# A helical minibinder against a polymerase beta nucleotidyltransferase domain

A methionine sat in the middle of this site, ringed by the binder's aromatic side chains, with lysine and arginines farther out. It belonged to our target, a polymerase beta nucleotidyltransferase domain-containing protein from Gammaproteobacteria. Every structure and change in binding here came from prediction, not measurement.

The target sequence: MSATVSQQLAKFLTADPGVRLAILFGSAAGKEPLRVDSDVDIAVARAGPLGAADKLALMDALAGITGRPVDVVDLLTAGEPLRGEILTKGHRLVVRDKALLARLMSRHMCDVADFLPIRNRILEQRRRQANLPQIASTTRNPK

The starting binder, 66 residues long: MFEALLRKLQAYKRNPHDLSDDDLADVKIEFFDEWRDMIKNDDLDEEDYERFIRAFVSFQRAIRRR

Computed backbone of the complex, before any changes:
Amino acid sequence: MSATVSQQLAKFLTADPGVRLAILFGSAAGKEPLRVDSDVDIAVARAGPLGAADKLALMDALAGITGRPVDVVDLLTAGEPLRGEILTKGHRLVVRDKALLARLMSRHMCDVADFLPIRNRILEQRRRQANLPQIASTTRNPK
Amino acid sequence: MFEALLRKLQAYKRNPHDLSDDDLADVKIEFFDEWRDMIKNDDLDEEDYERFIRAFVSFQRAIRRR
């Protein structure tokens, strides 16, 4: 998505004082041009859960800016793996509440840590199954 | 780079009470972003990946006790 549209989204969302965080994610946050039929994905955090009316109002206003349908996700209630995708791959449009962002990041890192024993077991099994010369995958951990 | 980041995280862990809430948020965001960037750049082997995650969680635990 173009830097100009991204800046317009940031301006609009920043003007809403109730928006604590707003993060562009999904294909629109990537470096590749958006496909003609791709939606734009935006995660938003307010003081509490987004109601249906709040989501619809945001979707409508943001679609006017992007010229595309916009899906709005409530960042406060997003679970894994979606939360991890938003935090690690998203483009931050508004960071009004750094403490909240840090808390979400901490939750994600704790979830990653809880998964470490399972991840390590999977990697060991793959190594044994390949009957290795141990060309271990240097692959990054899935998000 | 990785060892310097890990050393910095451990230094903050030793004295978490010296940091304001804004400072703590900034530190967490900084370390998260550095960890993310190292993964994107394939700069971590498996041992260092695990070491950082455990260090970050230990830092988070130290913050909770303040």

The methionine was M109, and the binder's second and third helices closed around it. Each design was compared with the best so far, which I'll call the parent. All replacements were in the binder.

## The salt bridges and the aromatic core

We began with D33->V, E46->L, E50->R and F56->Y. Binder D33 and E46 had formed salt bridges with target R92 and R119, E50 had hydrogen-bonded to N120, and F56 had rested on S106 and M109. Computationally, this binder compared unfavorably with the parent. Y56 gained a hydrogen bond to S106, but the pose shifted and the acids' polar contacts vanished, a plausible cost against this basic rim.

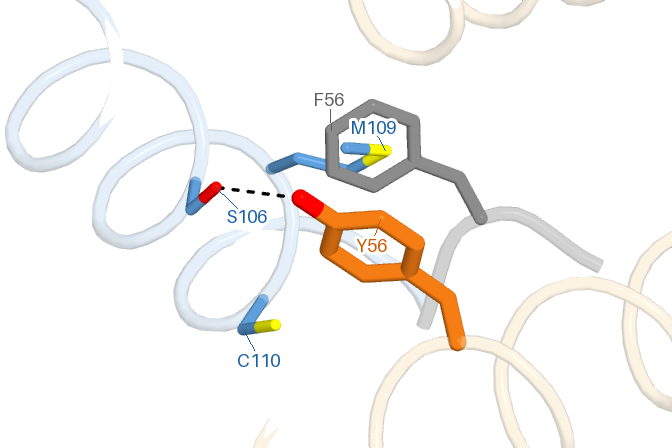
F56->Y beside target S106, M109 and C110, with the old side chain gray, the new one orange and the target blue. Here and below, any dashes link polar atoms that lie close in one sampled model; the text counts only contacts that most of the models share.

Next came I29->K, R36->W, Y49->F and F56->H. Binder I29 had nestled among target K98, L101, A102 and M105, R36 had touched T88, and Y49 had lain against L116 and R119. In our screen, this set was predicted to weaken binding greatly. No reliable pose emerged; putting polar side chains on greasy surfaces at 29 and 56 may have been responsible.

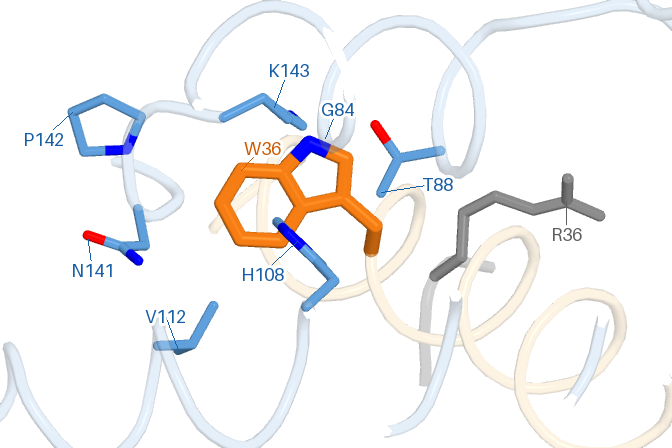
R36->W near target T88, H108 and V112, with the variant overlaid on the parent's pose.

We then tried D23->E, F32->Y, R36->Y and I39->R. Binder F32 had spanned target L87, T88, M105, H108 and M109, and R36 had met T88; D23 and I39 had no steady partners. These replacements reduced predicted affinity. Y36 still touched T88, and R39 approached the like-charged R119. Y32 hydrogen-bonded to H108 but lost M109, perhaps a poor trade in a largely nonpolar pocket.

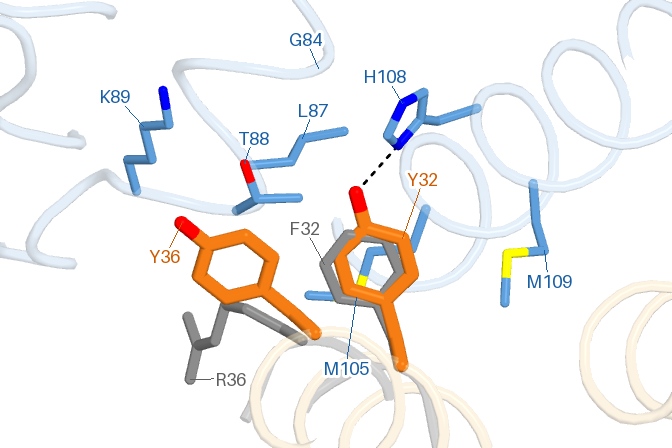
F32->Y and R36->Y among target L87, T88, M105, H108 and M109.

Another design combined R36->G, D42->L, Y49->F and F56->I. Binder D42 lay in a loop, while the others had touched target T88, L116 and R119, and S106 and M109, respectively. The computed verdict was strongly unfavorable, and the pose was uncertain. Glycine could have loosened the second helix, and isoleucine removed a ring from M109.

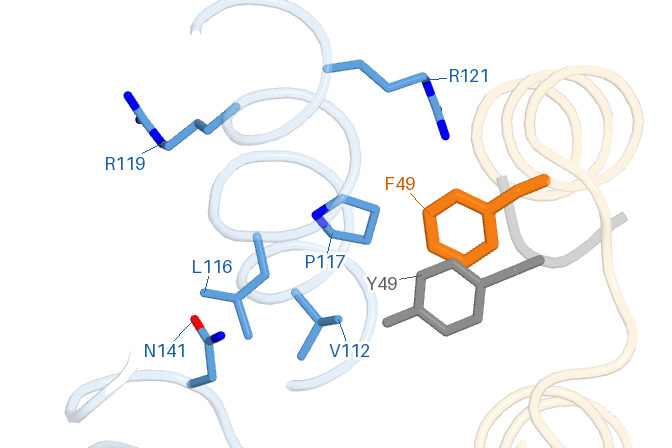
Y49->F near target V112, L116 and R119.

I39->V, K40->E, E50->K and F56->Y changed two binder residues without steady contacts, along with the partners of target N120 and of S106 and M109. The modelled binder held the target less firmly. V39 reached L116 and Y56 hydrogen-bonded to S106, but K50 found no partner, the pose moved, and the E46 salt bridge broke. As with arginine, a positive charge at 50 seemed ill suited to the neighborhood of R119.

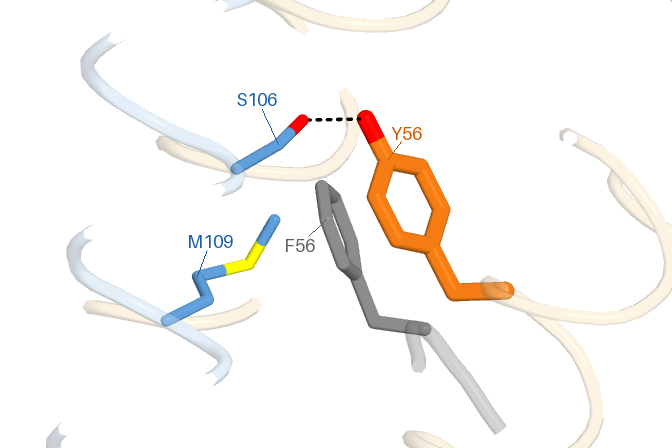
F56->Y against target S106 and M109.

D26->E, F32->I, D33->P and Q60->N altered the binder's salt bridges to target K98 and R92, its ring in the M105 pocket, and its hydrogen bond to S106. Computationally, this design bound far less favorably than the parent. It had no dependable pose. Proline tends to disrupt helices, and isoleucine probably could not cover the pocket as phenylalanine had.

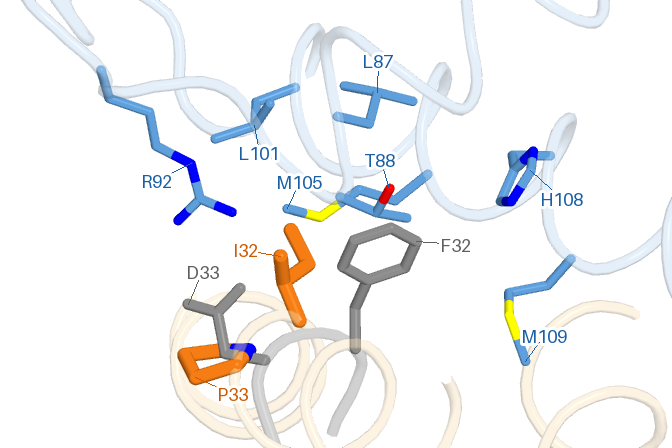
F32->I and D33->P near target L87, R92 and M105, with the variant overlaid on the parent's pose.

F32->W, D33->Y, E46->D and F56->Y changed the binder's rings on either side of target M109 and the acids paired with R92 and R119. Binding was predicted to weaken sharply. With no trustworthy pose, I could only suspect crowding by the larger side chains at 32 and 33.

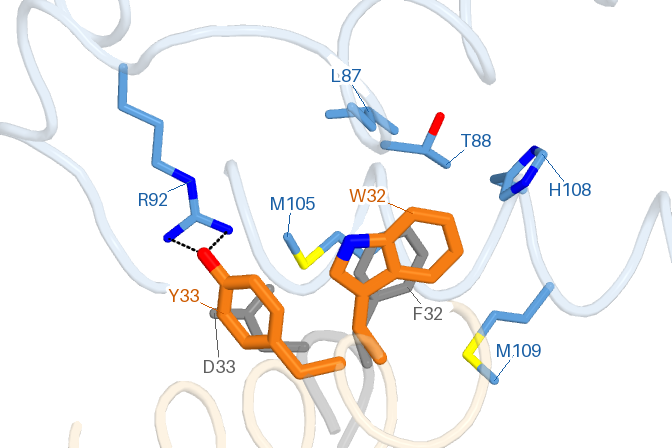
F32->W and D33->Y near target L87, T88, R92 and M105.

## The third helix along L116 and N120

We turned to K40->T, D45->N, E50->L and Q60->E. Binder K40 and D45 had no steady contacts; E50 had touched target L116 and bonded to N120, and Q60 had bonded to S106. The replacements lowered computed affinity. E60 kept its hydrogen bond but lost its packing on S106. L50 stayed on L116, yet its hydrocarbon side chain could not bond to N120, which may have mattered.

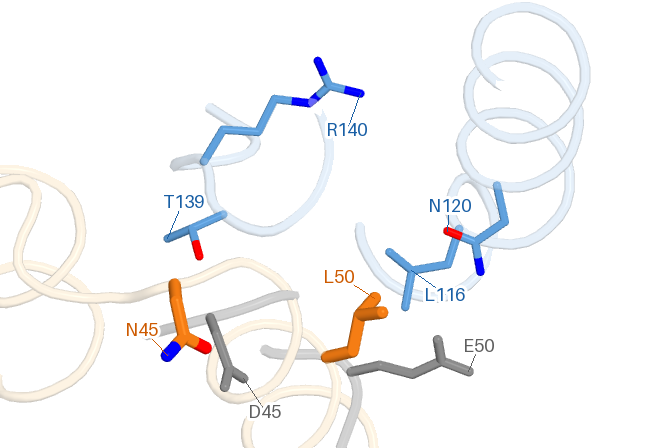
E50->L and D45->N with target L116, N120, T139 and R140.

Then came I39->R, Y49->F, E50->Q and F56->Y. Binder I39 had been free, Y49 had lain on target L116 and R119, E50 had met L116 and N120, and F56 had covered S106 and M109. The predicted effect was favorable, and this design became the parent. Q50 kept both partners, as did Y56, while F49 kept R119 and E46 gained L123. R39 again lay near R119.

The other three replacements had all appeared in poorer designs, so their company evidently mattered. Glutamine plausibly suited position 50 because, unlike arginine, lysine or leucine, it preserved the N120 bond, though it was never tested alone.

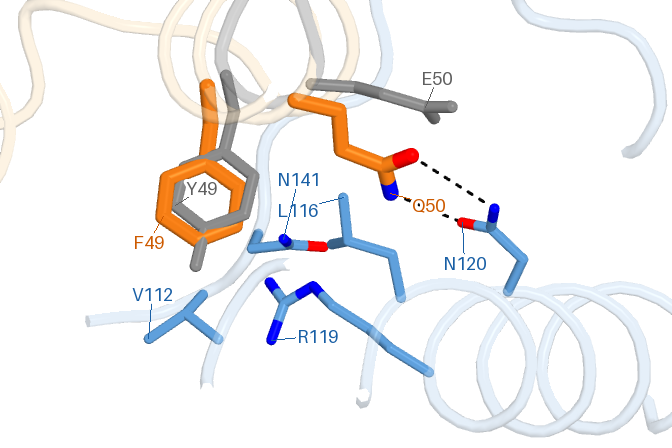
Y49->F and E50->Q near target V112, L116, R119 and N120.

## The second helix over T88 and M105

On this parent we made I29->L, F32->K, R36->E and V57->I. Binder I29 and F32 had flanked target M105, R36 had touched T88, and V57 had met C110. The binder was expected to hold the target much less firmly, and it could not be placed with confidence. Burying lysine in the phenylalanine's pocket was a likely cause.

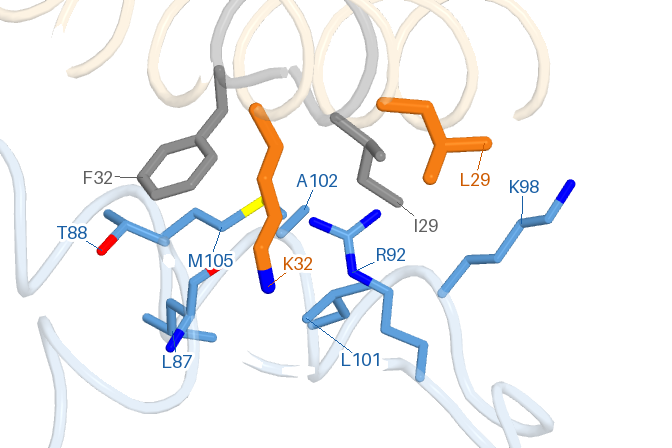
F32->K and I29->L near target L87, L101 and M105, with the variant overlaid on the parent's pose.

I29->Y, F32->N, D33->W and R36->Y rewrote the binder face that had covered target L101, M105, R92 and T88. In the calculation, it compared very poorly with the parent. Again the pose was unresolved. A small polar residue at 32 amid bulky new rings probably matched this surface badly.

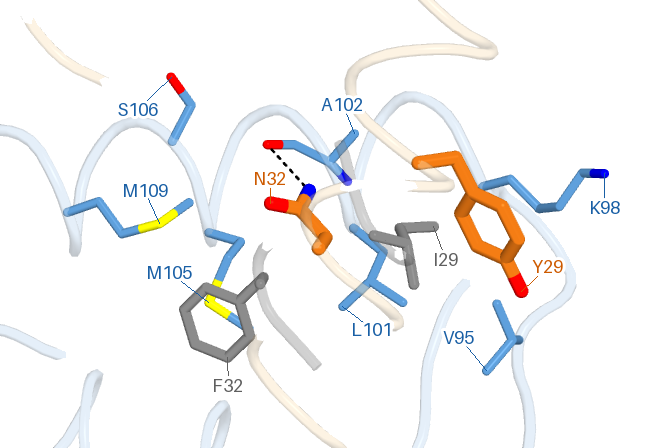
F32->N and I29->Y near target K98, L101, A102 and M105.

Of L6->M, R36->T, D43->L and D45->S, only R36->T changed a contact residue: binder R36 had touched target T88 while sitting near the positive R92. This set was predicted to strengthen binding, and all four replacements were carried forward. T36 kept T88 without the like charge, and binder K28 and K40 gained hydrogen bonds to target S106 and the T88 backbone. Relieving repulsion may have helped, but other designs lacking this arginine had fared worse, so charge was hardly the whole explanation.

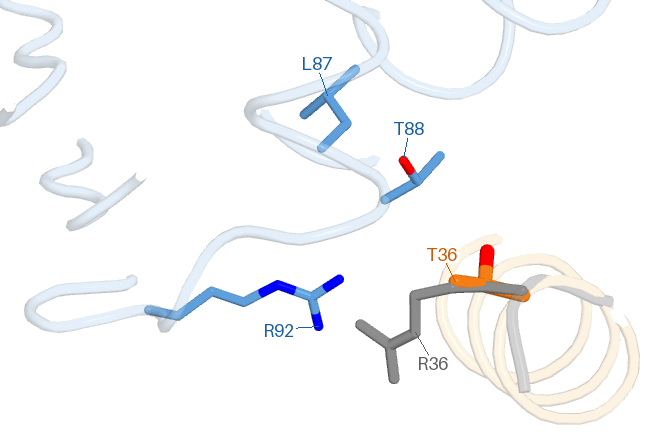
R36->T beside target L87, T88 and R92.

## Around M109 and the edges of the site

Next were P16->V, H17->N, E34->A and I53->V. Only binder I53 had steady contacts, with target M109, V112, A113 and L116. These replacements enhanced predicted affinity and gave us a new parent. V53 kept the same partners and V57 gained M109, although A25 lost K98 and Y56 lost S106. The smaller valine may have let the helix settle, or the distant changes may have helped the fold; the contacts did not decide it.

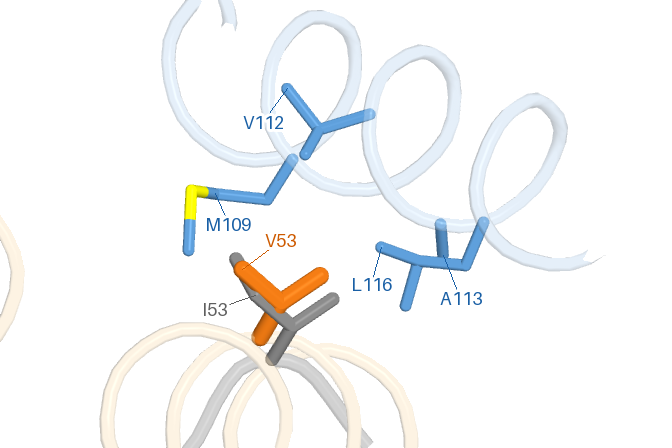
I53->V against target M109, V112, A113 and L116.

We followed with D33->Y, R39->F, Y56->V and Q60->H. Binder D33 had paired with target R92, R39 had grazed P142 and K143, Y56 had lain on M109, and Q60 had bonded to S106. The computed effect was very unfavorable. Y33 touched M105 and hydrogen-bonded to R92, but without a salt bridge. F39 had no partner, H60 lost the hydrogen bond, and V57 left M109, though V56 still touched it. Weaker charge pairing and thinner cover over the methionine probably added up.

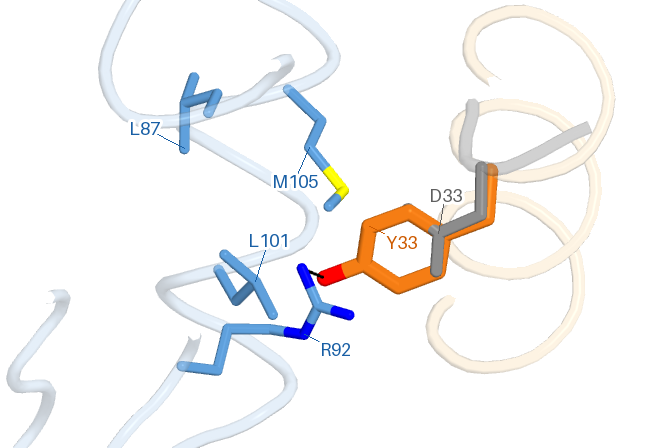
D33->Y near target L87, R92, L101 and M105.

D26->W, F32->T, D33->Q and Q60->Y replaced the binder's acids facing target K98 and R92, its ring on M105, and its S106 partner. The predicted hold on the target was far weaker, with no convincing pose. Losing both salt bridges along with the ring likely left the second helix little to grip with.

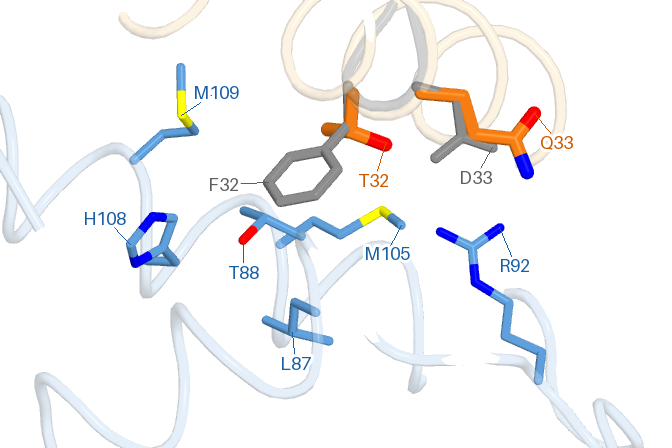
F32->T and D33->Q near target T88, R92 and M105, with the variant overlaid on the parent's pose.

In D26->W, W35->L, E46->Y and V57->Y, the old binder acids had paired with target K98 and R119, while W35 and V57 had both touched M109. Computationally, this binder fell far short of the parent. W26 merely leaned on K98, L35 hardly reached M109, and Y57 kept only C110. The pose shifted, with Y46 bonding to the A113 backbone and Q50 leaving L116 and N120. The new contacts apparently could not repay the lost salt bridges and packing.

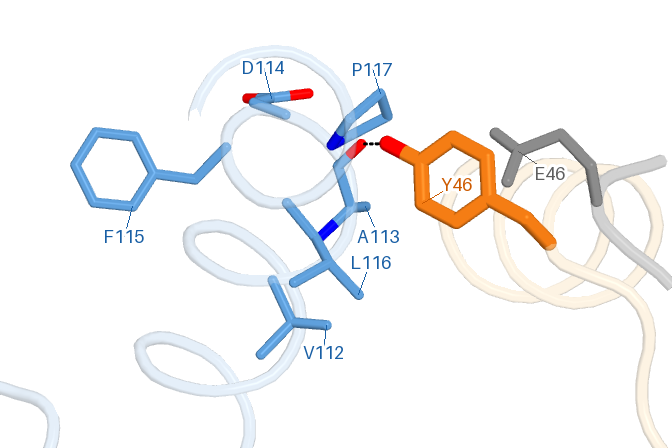
E46->Y near target A113, L116 and P117, with the parent overlaid on the new pose.

## What the site favored

The best design was the one that introduced P16->V, H17->N, E34->A and I53->V, on top of the two earlier accepted sets. It had a confidently modelled interface and was predicted to bind far better than the starting binder.

Its sequence: MFEALMRKLQAYKRNVNDLSDDDLADVKIEFFDAWTDMRKNDLLSEEDFQRFVRAYVSFQRAIRRR

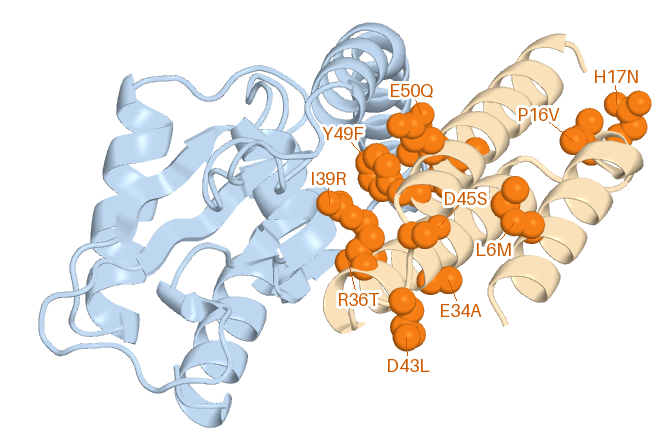
The final complex, with the target pale blue, the binder pale orange and side chains changed from the start as orange spheres.

Because replacements always came in groups, these preferences were inferences. The predictions favored a hydrophobic core: binder I29 and F32 over target M105, and W35, F52, V53, V57 and phenylalanine or tyrosine at 56 around M109. Every design that replaced I29 or F32 fared worse.

Around that core, they favored acids at binder positions 26, 33 and 46, facing target K98, R92 and R119. They also favored glutamines at 50 and 60 for hydrogen bonds to N120 and S106, and threonine at 36 against T88. They argued against burying charge in the core, trading the rim's acids for hydrophobic residues, putting a positive side chain at 50, or stripping the aromatic rings from around M109.